# A nanobody against pyruvate kinase

A helical methionine lies at the heart of this site on pyruvate kinase from Enterobacteriaceae, between a hydrophobic strand and a pair of acidic residues.

Target sequence: LPVSALTDKDRSDLDAALNAGVDWIAVSFVQRPEDVAEVKKIARGRASVMAKIEKPQAVARLGEIMEIADALMV

Starting nanobody: QVQLQESGGGLVQPGGSLRLSCAASGRTSSVNISSWFRQAPGKEREFVAVAILDFTAIFYADSVQGRFTVSRDDAKNTVYLQMNSLKPEDTAVYYCAIKILDPGGFGELYWGQGTQVTVSS

In silico complex, binder last:
């Protein structure tokens, strides 16, 4: 399930999808480790969280992002 | 369980080169990330390089860009860090780390024990 920076509606949609049993969440346009951490907090182990590395800001903090995310992709 | 063993460290003069190796043993299927970190005395561990998704994309810290290269030998389950144009500020213990997905798809980061690199006149 692809997501980007979360709004209140996005959080509700994400939680519903998690309850429906999706296996993966891919977080697009990651800029900071906090972008991944927020999704992992919502998921609470119901799904694996993959961070898409697309933004230059993410590359600058890639070490932190890779420790938080379950996987990275490009 | 996965075990990582770094090797190839040593004492080298500024401008010299070293190649570090990270040999992996144990359960090595589903590797998503192969990476290198380093820790200088009195400093926090810092990111050096990462190879993502079967080396589809490789990123380097700004401080080593253009001087260090990550590569692999799949037959040996070994990842390499080629370090050229070494500077005294590259002196550190170098660690490899790999992220492996468990059967449920969750990633765990495994660390090696480190190899010392010293760059000094």
């Amino acid at each position: 399930l692809p997501v980007s920076a979360l709004t209140d509606k996005d959080r509700s949609d994400l939680d519903a999808a998690l309850n429906a049993g999706v296996d993966w969440i891919a977080v697009s346009f990651v800029q900071r480790p906090e972008d991944v951490a927020e999704v992992k907090k919502i998921a609470r182990g119901r799904a694996s969280v993959m961070a898409k590395i697309e933004k230059p800001q993410a590359v600058a903090r890639l070490g932190e992002i890779m420790e938080i995310a379950d996987a990275l992709m490009v | 369980q996965v075990q990582l063993q770094e090797s190839g460290g040593g004492l080298v003069q500024p401008g010299g080169s070293l190649r570090l190796s990270c040999a992996a043993s144990g359960r090595t299927s589903s590797v998503n990330i192969s990476s290198w970190f380093r820790q200088a005395p009195g400093k926090e561990r810092e990111f050096v390089a990462v190879a993502i998704l079967d080396f589809t994309a490789i990123f380097y810290a700004d401080s080593v860009q253009g001087r260090f290269t990550v590569s692999r030998d799949d037959a040996k389950n070994t990842v390499y860090l080629q370090m050229n144009s070494l500077k005294p500020e590259d002196t550190a213990v170098y660690y490899c780390a790999i992220k492996i997905l468990d059967p449920g798809g969750f990633g765990e980061l495994y660390w090696g024990q480190g190899t010392q690199v010293t760059v000094s006149s």

Numbering runs sequentially along each chain, without an antibody scheme. The methionine, target M66, initially meets binder I33, S35, F37 and V50. CDR2 covers target L72 to V74, CDR3 reaches target S48 and D70, and framework R45 forms a salt bridge with target E67. All structures and binding effects here are computed and would need testing in the laboratory.

Each variant is made from, and compared with, the incumbent, the best design so far. Residues are the binder's unless assigned to the target.

## N32L, K99L and F106R

This variant is predicted to destabilize the complex greatly and yields no reliable pose. Leucines cannot reproduce side-chain hydrogen bonds, so the links from N32 and K99 to the target backbone may be lost. Arginine also replaces a packed ring, and the effects cannot be separated.

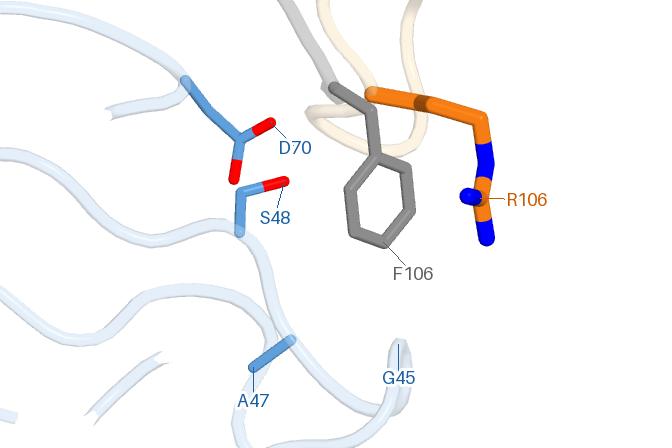
F106R overlaid on the incumbent's pose, with the old side chain gray, the new one orange, and target G45, A47, S48 and D70 blue. Only one of the repeated predictions is pictured each time, with dashes for its possible hydrogen bonds; the discussion ignores those that don't recur across predictions.

## F106L

F106L leaves the score essentially unchanged. Phenylalanine rests against target G45, A47, S48 and D70, whereas leucine only grazes the last two, suggesting that the ring's packing adds little. F106 stays.

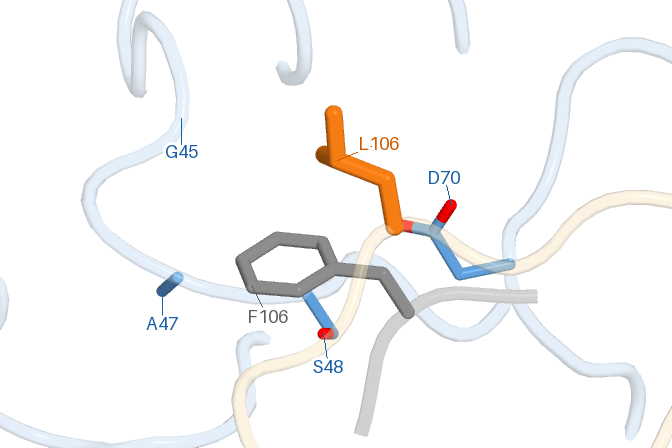
F106L beside target G45, A47, S48 and D70.

## K99L and G104S

This CDR3 pair is inferior by the score. The pose shifts, and L99 packs against target L72 instead of hydrogen bonding to the backbone of target M66 and A69. Position 104 remains marginal, so losing lysine's bonds is the likelier cause.

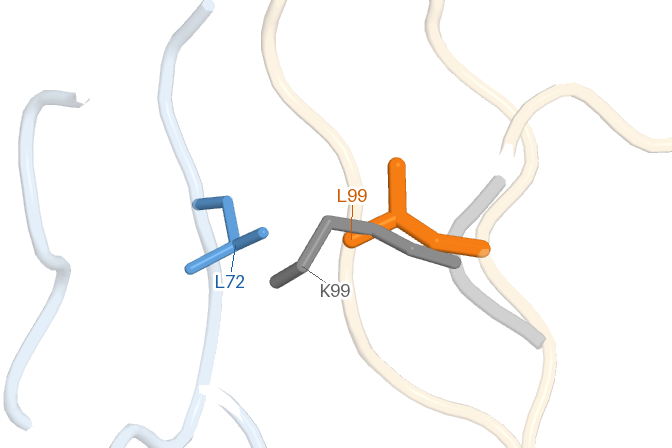
K99L near target L72, with the old binder overlaid on the new pose.

## F59I

F59I is predicted to stabilize the complex and becomes the incumbent. In CDR2, isoleucine keeps target V59 and L62 but gives up target I53 and V74. Elsewhere, K99 gains a hydrogen bond to the backbone of target E67, while V50 and F106 lose some packing. These contacts do not clearly explain the gain.

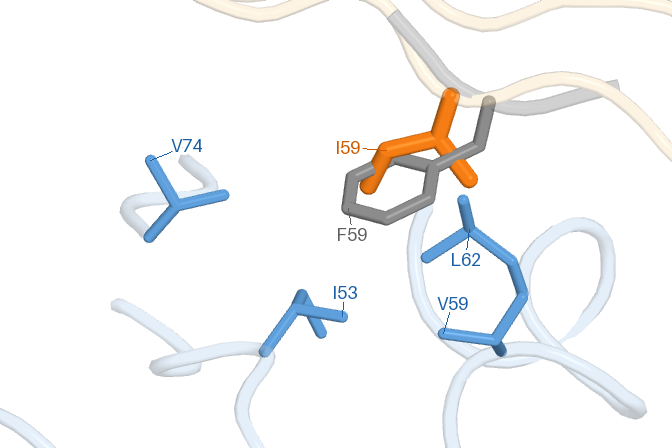
F59I among target I53, V59, L62 and V74.

## S35G, I59F and G104R

Together these mutations are superior by the score, and all are carried forward. F59 recovers its hydrophobic patch, G35 sheds a faint contact with target M66, and R104 merely brushes target S48. Framework W111 now meets target E67. Since I59F is a reversion, the advantage over the start lies with S35G, G104R or both.

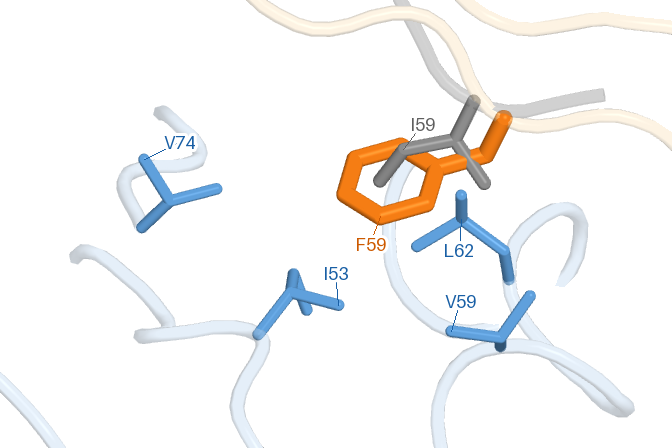
I59F among target I53, V59, L62 and V74.

## F59Y, G105K and G107M

The combination is far inferior by the score. Tyrosine keeps phenylalanine's partners, but the backbone hydrogen bonds from G105 to target S48 and from G107 to target D70 disappear. Glycine permits close approach and unusual backbone angles, which CDR3 may need here.

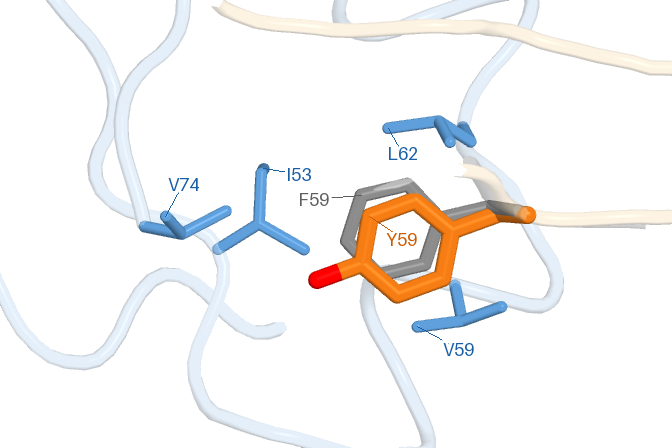
F59Y among target I53, V59, L62 and V74.

## I33R and L109R

These arginines are predicted to destabilize the complex severely, and no dependable pose emerges. In the incumbent, CDR1's I33 lies against target M66 and L72, and CDR3's L109 against target E67. A charge in the hydrophobic setting of position 33 is a plausible liability.

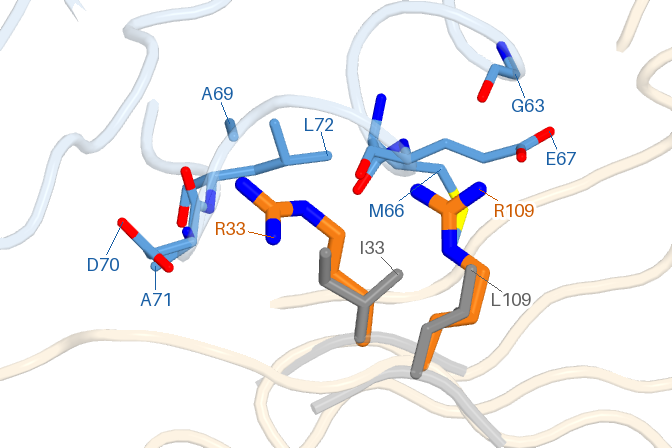
I33R and L109R overlaid on the incumbent's pose near target M66, E67 and L72.

## L53Y and L109H

By the score, this pair is far inferior. Y53 loses leucine's light contact with target L72 and V74. H109 still meets target E67, although W111 no longer does. Such modest changes leave the large penalty unexplained.

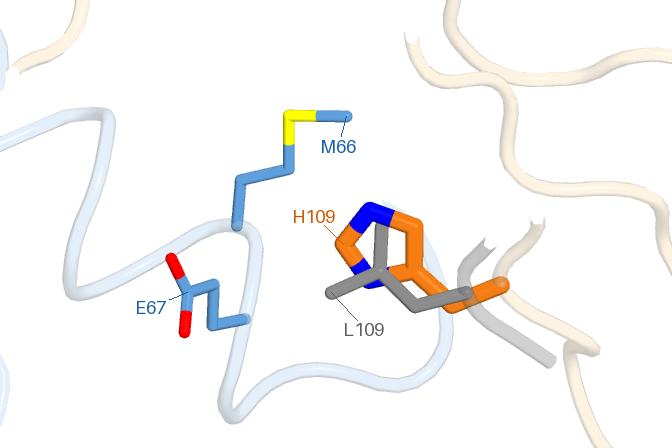
L109H beside target M66 and E67.

## L53I

L53I scores level with the incumbent and is not retained. The branched CDR2 side chain settles against target M73 as I52 loses that contact, perhaps an even exchange.

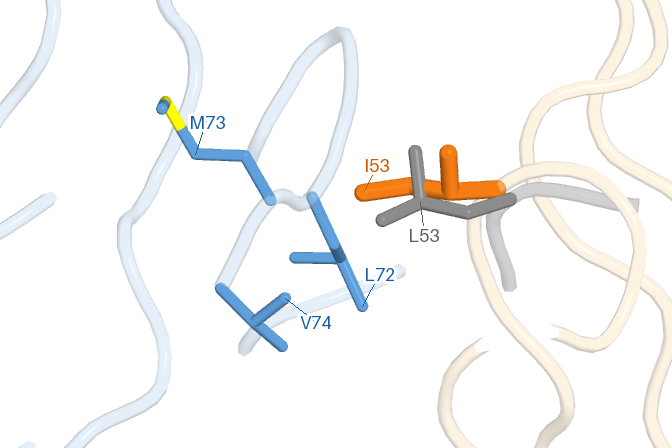
L53I along target L72, M73 and V74.

## L53I, G105S and F106E

A large destabilization is predicted for this variant. Since L53I alone is neutral, suspicion falls on CDR3. S105 loses the backbone hydrogen bond to target S48, and E106 trades the ring's packing for glancing contacts with target K40 and D70, the latter potentially repulsive.

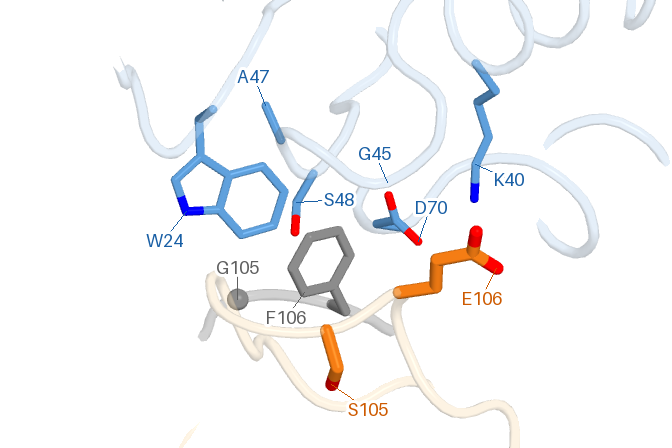
F106E and G105S near target K40, G45, A47, S48 and D70.

## I33L, L53Y and L109Q

This variant is greatly inferior by the score. L33 keeps isoleucine's partners, Y53 reaches target M73, and position 109 shifts from target E67 to M66. K99 and W111 also release target E67, which may contribute, though no mutation is isolated.

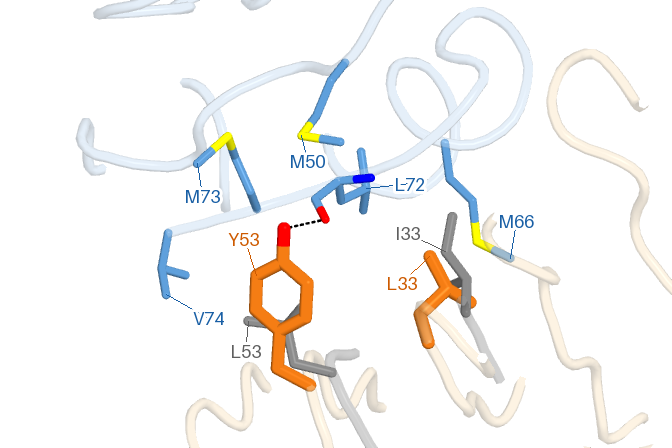
I33L and L53Y near target M66, L72, M73 and V74.

## A57N

Predicted stability is about the same with A57N, so alanine stays. Asparagine packs more fully against target V74 while W111 leaves target E67, with no evident net benefit.

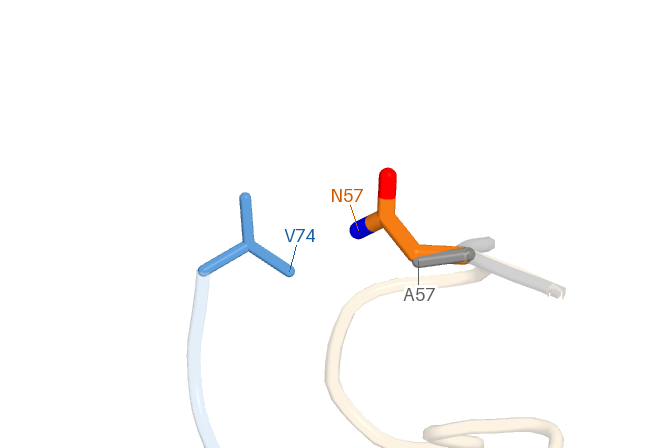
A57N beside target V74.

## G107L

G107L alone is predicted to destabilize the complex greatly. The variant cannot be placed with confidence. The glycine backbone hydrogen bonds to target D70, and so close an approach probably leaves no room for leucine, consistent with the earlier variant containing G107M.

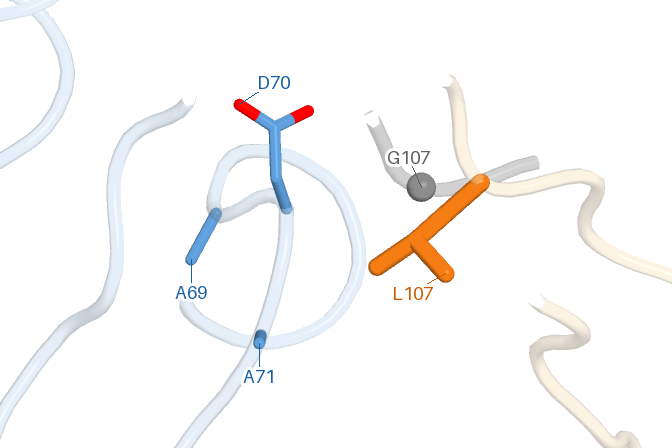
G107L near target A69, D70 and A71.

## I33R, I52L and L109V

This set is far inferior by the score and has no trustworthy pose. The original residues cover target M66, E67, L72 and M73. Both variants containing I33R lack a settled pose, which implicates the arginine without proving it responsible.

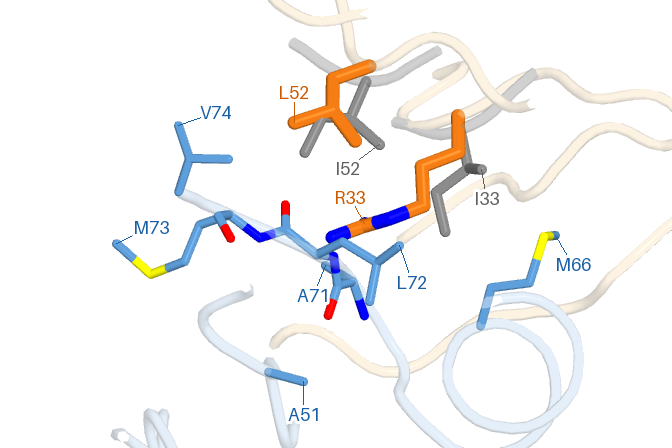
I33R and I52L overlaid on the incumbent's pose near target M66, L72 and M73.

## V50P and I52W

These CDR2 mutations are predicted to destabilize the complex strongly. Position 50 leaves target L62, position 52 leaves target L72 and M73, and the R45 salt bridge breaks. Proline may distort the binder's strand, and tryptophan may be too large to fit.

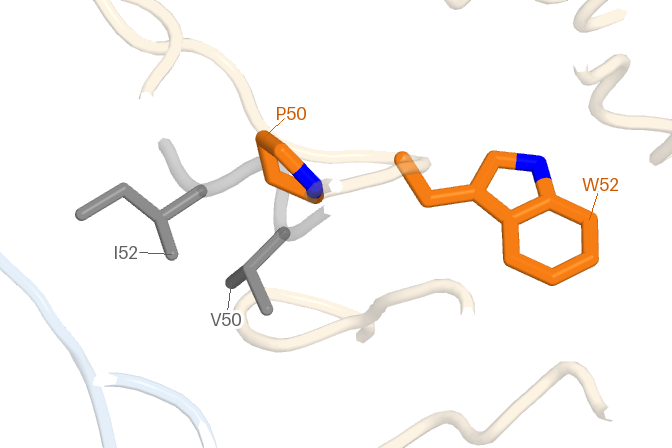
I52W and V50P, with the old binder overlaid on the new pose and no target residue near enough to draw.

## I33G, L101F and R104K

The score hardly moves, and the incumbent stands. G33 surrenders most of isoleucine's packing, and K104 makes no lasting contact. F101, however, spreads over target S48, M50, D70 and A71, where leucine only skimmed the last two. Gains and losses may cancel.

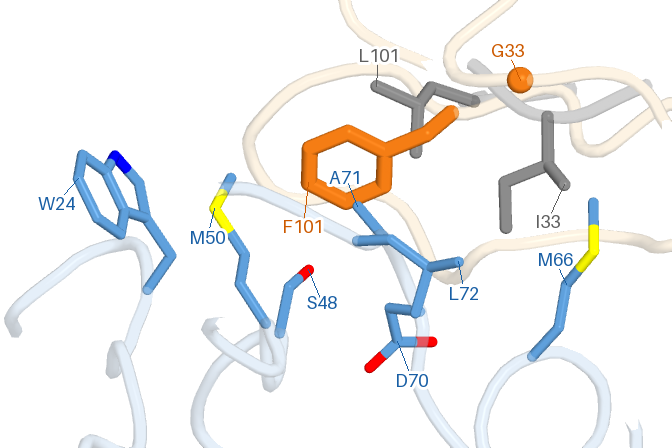
L101F and I33G near target S48, M50, M66, D70, A71 and L72.

## I33A and L109V

This pair is predicted to stabilize the complex and becomes the incumbent. Both smaller residues touch the target only lightly, A33 at target M66 and L72, and V109 at target M66 and E67. Meanwhile V50 gains target M66, I52 moves from target M73 to V74, and L53 takes up target M73. Trimming may let CDR2 seat better, but neither mutation can be credited alone.

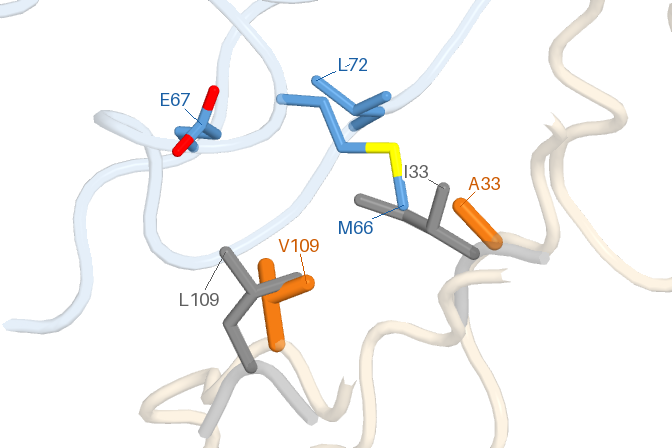
I33A and L109V around target M66, E67 and L72.

## T56S and A57S

The serines are neither superior nor inferior by the score and are not kept. Position 56 stays clear of the target, and S57 meets target V74 as alanine does, suggesting a tolerant edge of the interface.

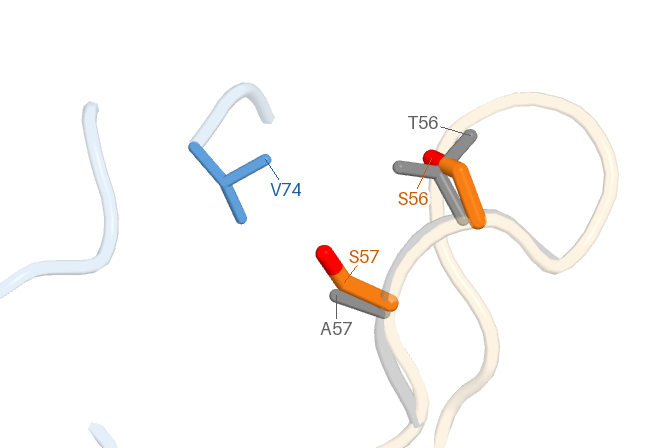
A57S and T56S near target V74.

## What the target wants

The best design carries I33A, S35G, G104R and L109V. It is far superior to the start by the score, and its interface is predicted with confidence.

Final nanobody: QVQLQESGGGLVQPGGSLRLSCAASGRTSSVNASGWFRQAPGKEREFVAVAILDFTAIFYADSVQGRFTVSRDDAKNTVYLQMNSLKPEDTAVYYCAIKILDPRGFGEVYWGQGTQVTVSS

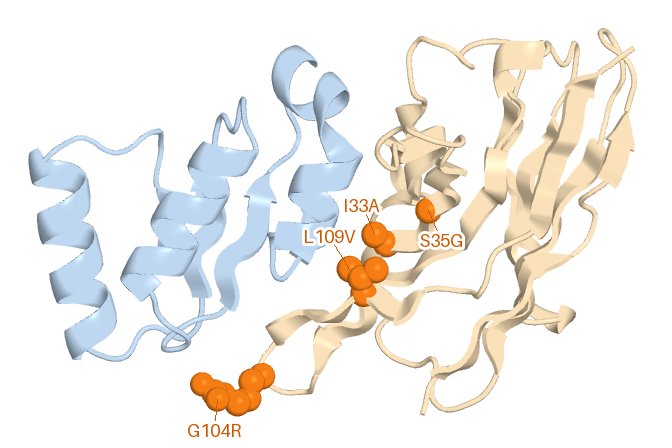
The final complex, with the target pale blue, the binder pale orange and side chains that differ from the start as orange spheres.

The predictions favor a hydrophobic face of carefully limited bulk. Aromatic F37 and F47 cover the target helix around G63, while aliphatic V50 and I52 span target L62, M66, L72 and V74. Position 59 accepts phenylalanine or isoleucine. Small residues at 33 and 35, with valine at 109, suit the surroundings of target M66, at least in combination.

Polar contacts border this face. The favored designs keep N32 and K99 bonded to the target backbone, R45 paired with target E67 alongside W111, and glycines at 105 and 107 bonding to target S48 and D70. Conservative changes at 53, 56, 57 and 106 make little difference.

The clearest thing to avoid is bulk at 107. On the weaker evidence of combined mutations, the predictions also disfavor replacing G105, leucine at 99, arginine at 33, charge at 106, tyrosine at 53 with a polar residue at 109, and proline at 50 with tryptophan at 52.